The binder covered a patch of copper resistance protein C, from Pseudomonas syringae pv. tomato, made up of exposed strand faces, their adjoining loops and the N-terminal histidine. This surface mixed aromatic and aliphatic side chains with charged groups and accessible backbone.

Target sequence: HPKLVSSTPAEGSEGAAPAKIELHFSENLVTQFSGAKLVMTAMPGMEHSPMAVKAAVSGGGDPKTMVITPASPLTAGTYKVDWRAVSSDTHPITGSVTFKVK

The starting binder, an antibody Fv: VH: EVQLVESGGGLVQPGGSLRLSCAASGFTFSNYFMNWVRQAPGKGLEWVGEIKVKVFSYTTHYAESVKGRFTISRDDSKNSLYLQMNSLKTEDTAVYYCARNDILLYGFFDDDPEPDPWGQGTTVTVSS VL: DIVMTQTPLSLSVTPGQPASISCKSSQSLLYGGSITYLNWVLQKPGQSPQRLIYEASNRFSGVPDRFSGSGSGTDFTLKISRVEAEDVGVYYCMQELTPTTFGQGTKLEIK

Modelled complex:
Amino acid sequence: HPKLVSSTPAEGSEGAAPAKIELHFSENLVTQFSGAKLVMTAMPGMEHSPMAVKAAVSGGGDPKTMVITPASPLTAGTYKVDWRAVSSDTHPITGSVTFKVK
Amino acid sequence: EVQLVESGGGLVQPGGSLRLSCAASGFTFSNYFMNWVRQAPGKGLEWVGEIKVKVFSYTTHYAESVKGRFTISRDDSKNSLYLQMNSLKTEDTAVYYCARNDILLYGFFDDDPEPDPWGQGTTVTVSS
Amino acid sequence: DIVMTQTPLSLSVTPGQPASISCKSSQSLLYGGSITYLNWVLQKPGQSPQRLIYEASNRFSGVPDRFSGSGSGTDFTLKISRVEAEDVGVYYCMQELTPTTFGQGTKLEIK
């Protein structure tokens, strides 16, 4: 089954607003059934209910990579990527990555 | 409205053959795995088999009780699912249901999914 | 094949009282540490089956909130907080991790 091997931004990291978020998986993904959602869970100094952030999800050219491209530059805050990966074994796996933007 | 309608059931002798059909409407049939499930008179539900979609090469899997005798196929252009039953036995007597399998869509892409529909069933009686 | 064992096989409940159905699988239904492939299905008298619960605890749209699923690994429970007349039928647990298998069914009746 697919596993999240790494991401940019990394889990728990804090840094500049990324132009794109990359998720790197252990196996080739079936893009038809794989995807991600981007949410904001906190602004500086204030946590809040998850708020959807508009973003496009695409393959990265590498079949093991999922790319999330925000529609607008991300503002300072805490973000979570909820992802779903389907490989040739046909059973979905889900997980998340959390990072901060300063 | 999502609908599944089975047809083709009937009376057949042991050793005979029968072909069931399931007509699908109200959804993009080609995106969904499909199942056949049966229920013998007075008994519980028994899974018969599944067929996957094009990206998974339409691979099929079968219950041991029917393996080698039953073949599942689909025609995505006609929104139709089929079950070819050969070498029928009296224990194959049952109501046969087709059912959509949403395993690839639940929860993540649809936070409030409606129940997968099952067809109304078609009755197969294997008797001499 | 994964064997699904339900208890009880028959249950008689006074209207308004709770009901509880247990389902045990012969192996864990948790896939990849992520998703539990356990469903609950209801077949009302004279009707086709309908799904109630997916991923052990999530209700499908339109399913009353008096139905709740719980459990993990190999032990699962369906609870009905206040049984109503419309809840009569046969309840099945169903796993989708490997070739699909059903429990034997639990017949719920109103007494």

The prefixes H: and L: mark the binder's heavy and light chains, each numbered sequentially. Residues without a prefix, such as histidine H91, belong to the target. All structures were predicted, and each swap's effect was judged from the computed interface, with nothing measured experimentally.

In the starting model, CDR-H3 lay across the strands around K37 and R84 and reached F33. CDR-H1 and CDR-H2 met the loops bearing V30, Q32 and T90, while the light chain covered H1 and much of the stretch from D89 to T94.

## Round 1: H:L105F

In CDR-H3, H:L105 only grazed R84. Swapping it for phenylalanine gave a better predicted binder, which became the running best. The new ring rested against F33. That aromatic contact may have helped, although the gain could also have come from how the loop settled without leucine.

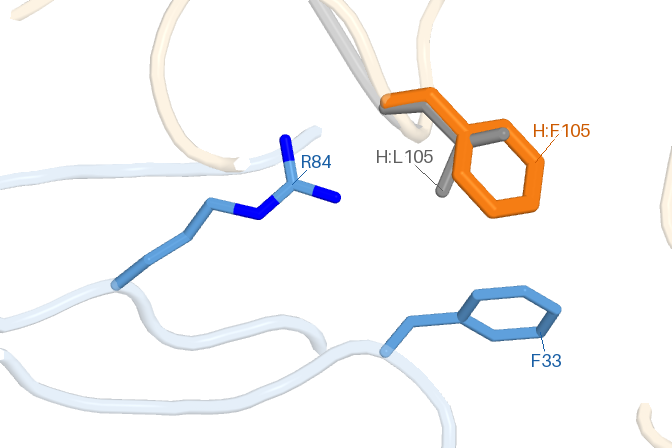
H:L105F beside F33 and R84, with the old side chain gray, the new one orange and target residues blue. Each close-up shows one of several predicted models, with close polar atoms joined by dashes; the description keeps to bonds found in a majority of the models.

## Round 2: L:S34I

L:S34 in CDR-L1 touched I93 and hydrogen-bonded to both the backbone and side chain of T94. With isoleucine there, predicted binding was about the same, and the running best stood. Isoleucine kept the I93 contact but lost the T94 bonds. New hydrogen bonds elsewhere, from H:F105 to R84 and from L:Y31 to H91, may have compensated.

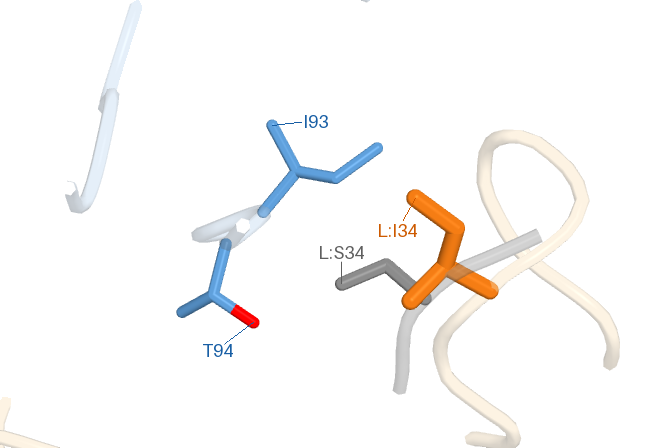
L:S34I with target residues I93 and T94.

## Round 3: L:Y37V

Valine replaced L:Y37, a CDR-L1 tyrosine that lay against H91 and hydrogen-bonded to the P92 backbone. The result was a poorer predicted binder and was set aside. Valine made no lasting target contact, and H:L104 and L:I35 also came away from P92. It was probably too short to reach this loop, and it had no hydroxyl to offer.

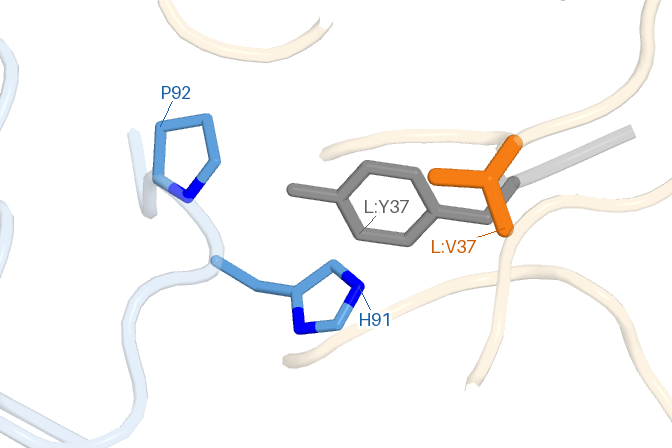
L:Y37V with target residues H91 and P92.

## Round 4: H:F105R

The phenylalanine from round 1, resting on F33, was swapped for arginine. Predicted binding hardly moved, so phenylalanine stayed. Arginine only brushed R84, the salt bridge between H:D111 and K37 disappeared, and H:F109 gained contact with S34. Since arginine did as well without touching F33, that contact alone seemed unlikely to explain round 1.

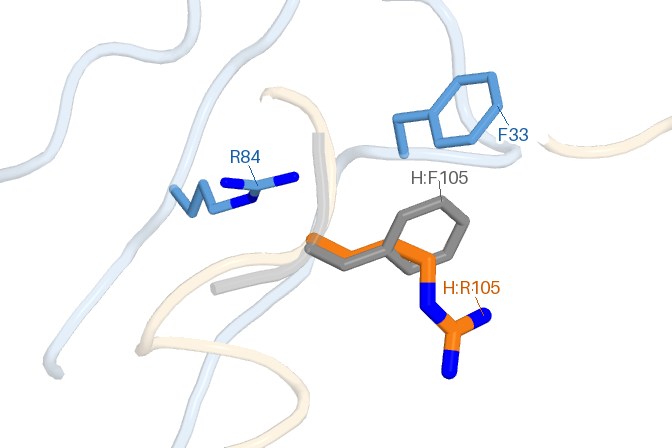
H:F105R with target residues F33 and R84.

## Round 5: H:K52E

H:K52 in CDR-H2 sat against T90, and glutamate reversed its charge. This made a far poorer predicted binder, and lysine was retained. The complex could no longer be modelled in a reliable arrangement, so new contacts could not be read. One possible cause was repulsion between glutamate and D89, the acidic neighbor of T90.

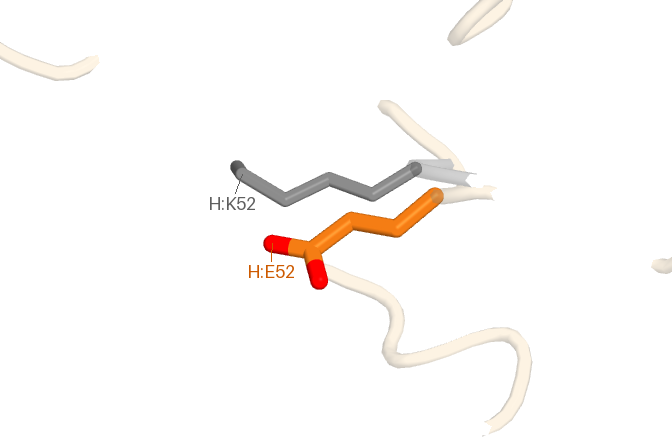
H:K52E with the old binder laid onto the new pose and no target residue near enough to draw.

## Round 6: L:S34K

Lysine took the place of L:S34, the serine that touched I93 and bonded to T94. The variant was neither a better nor a poorer predicted binder and was not kept. Lysine preserved the I93 contact and the bond to the T94 backbone, while L:I35 lost P92. Together with round 2, this suggested a position tolerant of quite different side chains.

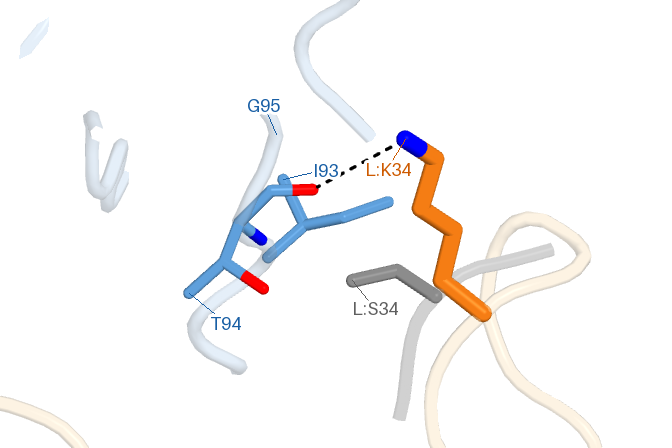
L:S34K with target residues I93, T94 and G95.

## Round 7: H:Y106D

H:Y106 in CDR-H3, in only glancing contact with R84, became aspartate. Predicted binding stayed level, leaving the running best unchanged. Aspartate skimmed R84 and P92 without forming a salt bridge, and H:F108 lost touch with G35 and A36. Placing an opposite charge near R84 was apparently not enough to help.

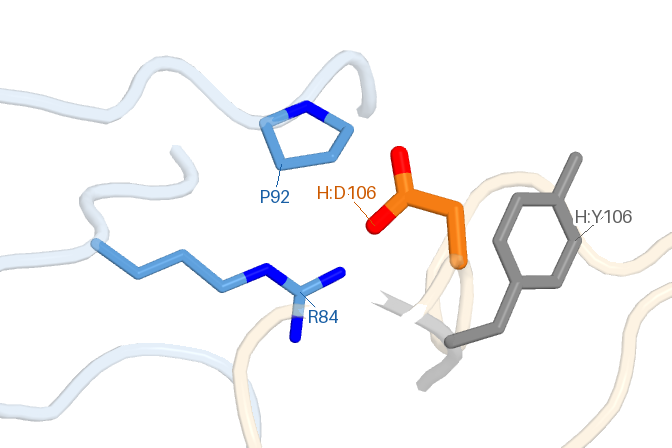
H:Y106D with target residues R84 and P92.

## Round 8: L:Y37L

Leucine was tried at L:Y37, where tyrosine met H91 and bonded to the P92 backbone. A poorer predicted binder resulted, and the swap was dropped. Unlike valine, leucine reached H91, but the P92 bond was again missing. Hydrophobic contact alone seemed unable to stand in for the tyrosine's ring and hydroxyl.

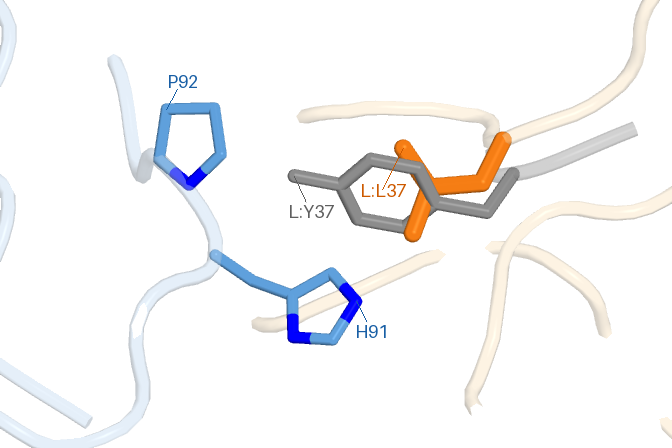
L:Y37L with target residues H91 and P92.

## Round 9: H:F33L

In CDR-H1, H:F33 leaned on T90 and was changed to leucine. The two designs were comparable predicted binders, so the running best stood. Leucine had no steady hold on the target, but H:L104 picked up a T90 contact while losing P92. The phenyl ring's contribution was probably small or easily replaced.

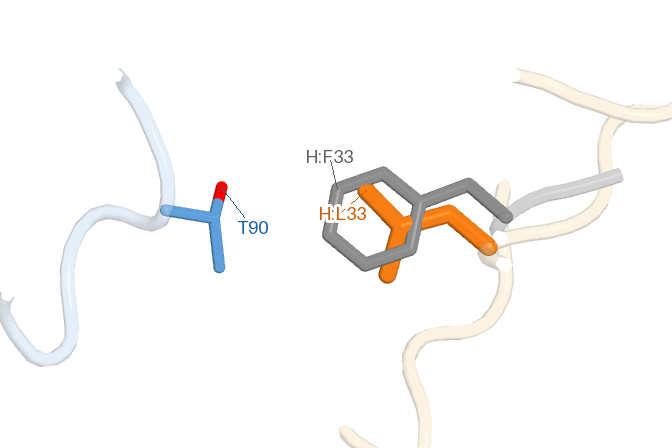
H:F33L with target residue T90.

## Round 10: L:Y37K

L:Y37, the partner of H91 and the P92 backbone, was next swapped for lysine. The design came out a poorer predicted binder, and tyrosine remained. Lysine lay along H91, but its amine did not take over the P92 bond. Valine, leucine and lysine had all lost that bond, suggesting that a hydroxyl held in place by a rigid ring suited this site.

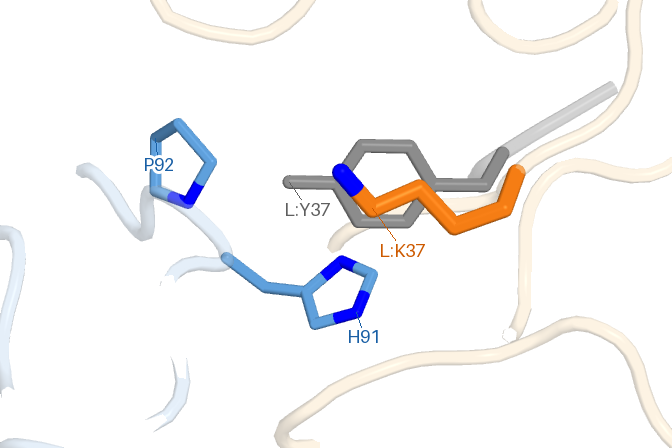
L:Y37K with target residues H91 and P92.

## Round 11: H:Y106R

Arginine replaced H:Y106, which lay at the fringe of R84. This was a better predicted binder, and the running best became H:L105F + H:Y106R. Arginine likewise only grazed R84, and the one change elsewhere was that H:V53 left F33. The contacts did not explain the gain.

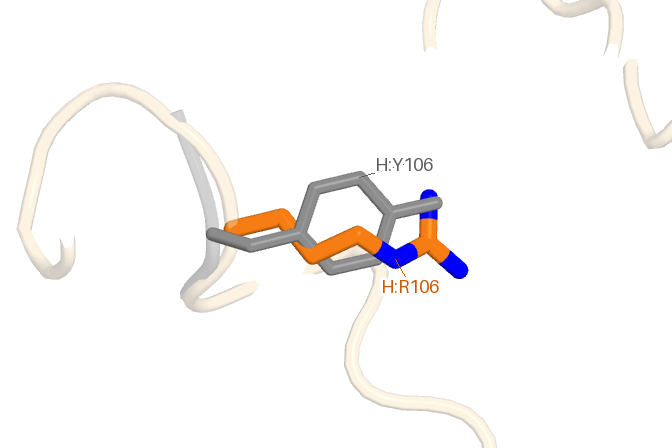
H:Y106R, with no target residue near enough to draw.

## Round 12: H:F108Q

H:F108 in CDR-H3 spread over G35, A36, K37, D82, W83 and R84, with its backbone hydrogen-bonded to K37. Glutamine there produced a poorer predicted binder and was discarded. It left that site to touch and hydrogen-bond to T94, while H:F109 lost F33 and R84. The likely cost was displacement of this part of the loop.

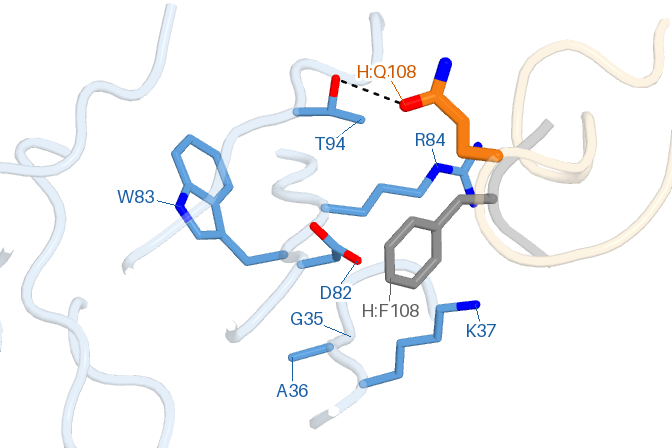
H:F108Q with target residues G35, A36, K37, D82, W83, R84 and T94.

## Round 13: L:Y31N

Asparagine was put in place of L:Y31, a CDR-L1 residue that contacted H1, H91 and I93 and hydrogen-bonded to D89. The variant, a poorer predicted binder, was not carried forward. Asparagine still touched H1 and I93 and even bonded to H1, but lost H91 and D89. It was probably too short to span the site.

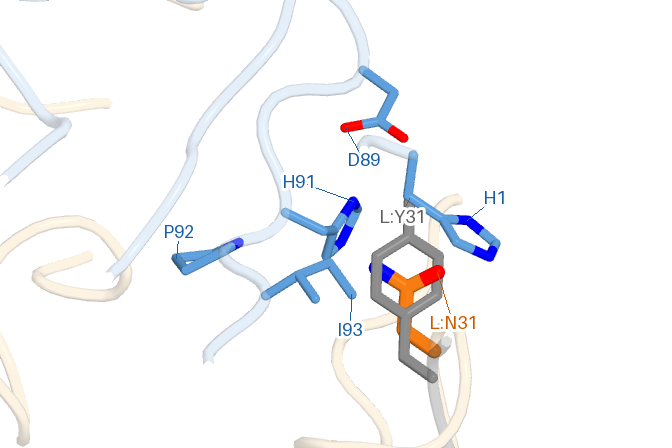
L:Y31N with target residues H1, D89, H91, P92 and I93.

## Round 14: H:I103W

H:I103 in CDR-H3, by now only loosely touching R84, H91 and P92, became tryptophan. Predicted binding was essentially unchanged, and isoleucine stayed. Tryptophan settled against H91, bonded to the T90 backbone and used its own backbone to bond to R84. Losses elsewhere, including hydrogen bonds from H:K52 to T90 and from L:L97 to H91, may have cancelled these gains.

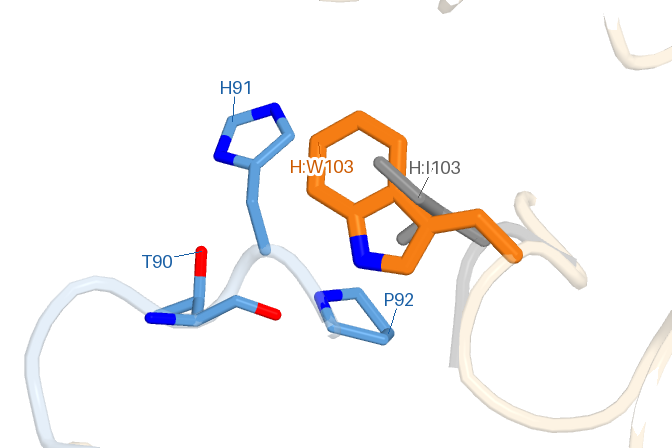
H:I103W with target residues T90, H91 and P92.

## Round 15: H:F33Y

Swapping H:F33 for tyrosine added a hydroxyl to the ring that rested on T90. A slightly better predicted binder emerged, and the swap joined the running best. Tyrosine kept the contact and added a hydrogen bond to the T90 backbone, which neither phenylalanine nor leucine could make with its side chain. That bond plausibly supplied the small gain, tempered by losses such as the contact between H:F56 and F33.

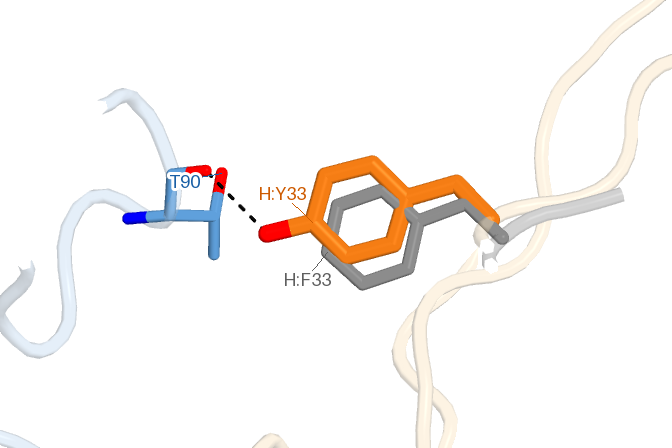
H:F33Y with target residue T90.

## Round 16: H:F108E

Glutamate replaced H:F108, which covered the strand segments G35 to K37 and D82 to R84. The variant was about as good a predicted binder as the running best, which was retained. Glutamate lost most of the ring's contacts and sat against the like-charged D82, yet kept the backbone bond to K37 that glutamine had lost. Loop placement may therefore have mattered more than the ring, though the two swaps were made in slightly different designs.

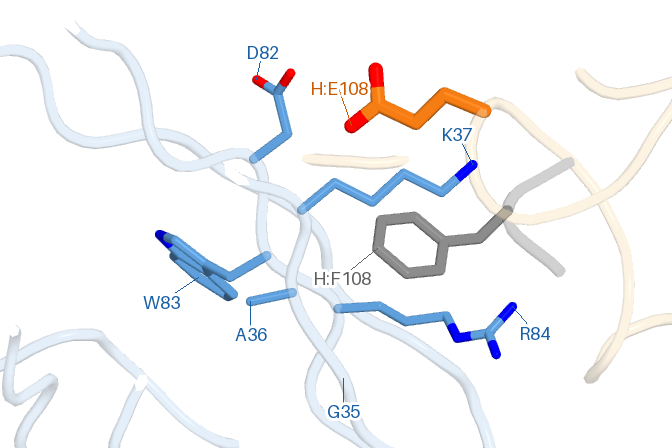
H:F108E with target residues G35, A36, K37, D82, W83 and R84.

## Round 17: L:G32L

L:G32 in CDR-L1, scarcely in reach of H1 and I93, was changed to leucine. No clear difference in predicted binding followed, and glycine stayed. Leucine made contact with both residues, but H:Y33 and H:K52 each lost an interaction with T90. The added surface seemed to be offset on the heavy-chain side.

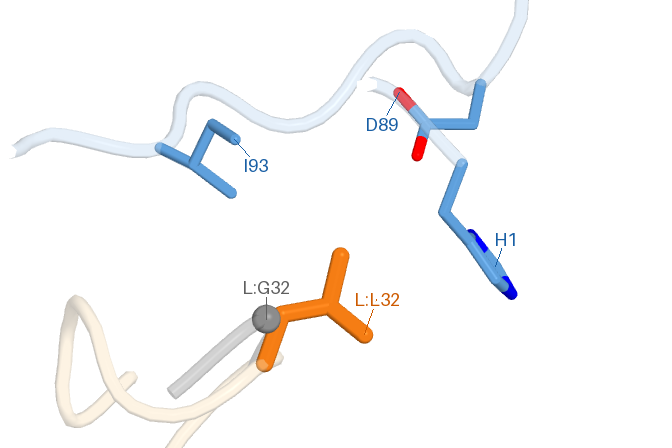
L:G32L with target residues H1, D89 and I93.

## Round 18: L:Y31T

Threonine was substituted for L:Y31, which touched H1, H91 and I93 and bonded to D89. This left a poorer predicted binder, so tyrosine was kept. Like asparagine, threonine held on to H1 and I93 but missed H91 and D89. Both results pointed to tyrosine's reach as the feature that small polar residues lacked.

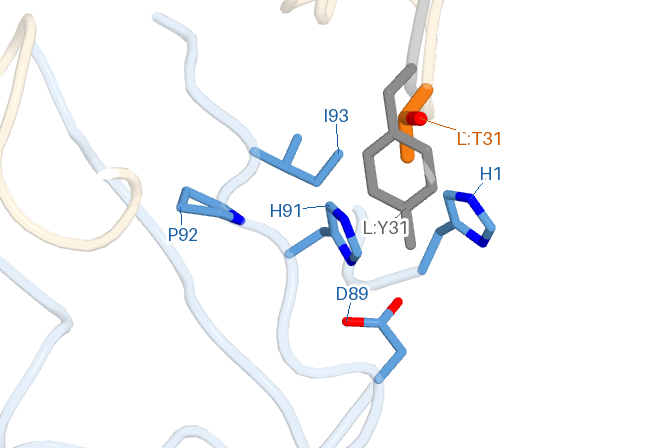
L:Y31T with target residues H1, D89, H91, P92 and I93.

## The resulting design

The overall best was H:F33Y + H:L105F + H:Y106R. It was a far better predicted binder than the start, although its interface was modelled with only moderate confidence.

Final sequence: VH: EVQLVESGGGLVQPGGSLRLSCAASGFTFSNYYMNWVRQAPGKGLEWVGEIKVKVFSYTTHYAESVKGRFTISRDDSKNSLYLQMNSLKTEDTAVYYCARNDILFRGFFDDDPEPDPWGQGTTVTVSS VL: DIVMTQTPLSLSVTPGQPASISCKSSQSLLYGGSITYLNWVLQKPGQSPQRLIYEASNRFSGVPDRFSGSGSGTDFTLKISRVEAEDVGVYYCMQELTPTTFGQGTKLEIK

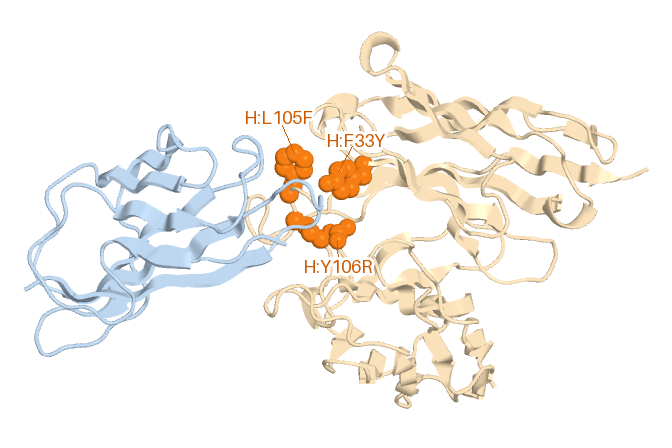
The whole final complex, with the target pale blue, the binder pale orange and the side chains changed by H:F33Y + H:L105F + H:Y106R as orange spheres.

## What the target wanted

The predictions favored tyrosines along the target's D89 to I93 stretch, each combining ring contact with a hydrogen bond: L:Y31 to D89, L:Y37 to the P92 backbone and, with a slight benefit, H:Y33 to the T90 backbone. Beside T90, they strongly preferred lysine to glutamate at H:52.

In CDR-H3, they favored a residue at H:108 that kept its backbone bonded to K37, as phenylalanine and glutamate did. Phenylalanine outdid leucine at H:105, with arginine about level, and arginine was preferred at H:106 for no evident structural reason. H:V55, H:F56, H:L104 and H:F109 supplied hydrophobic contact around V30, F33 and V86, but were never varied.

The swaps to avoid, on these predictions, were an acid at H:52, glutamine at H:108 and non-aromatic replacements for L:Y31 or L:Y37. Extra bulk at L:32, L:34 or H:103 was tolerated but brought no predicted advantage.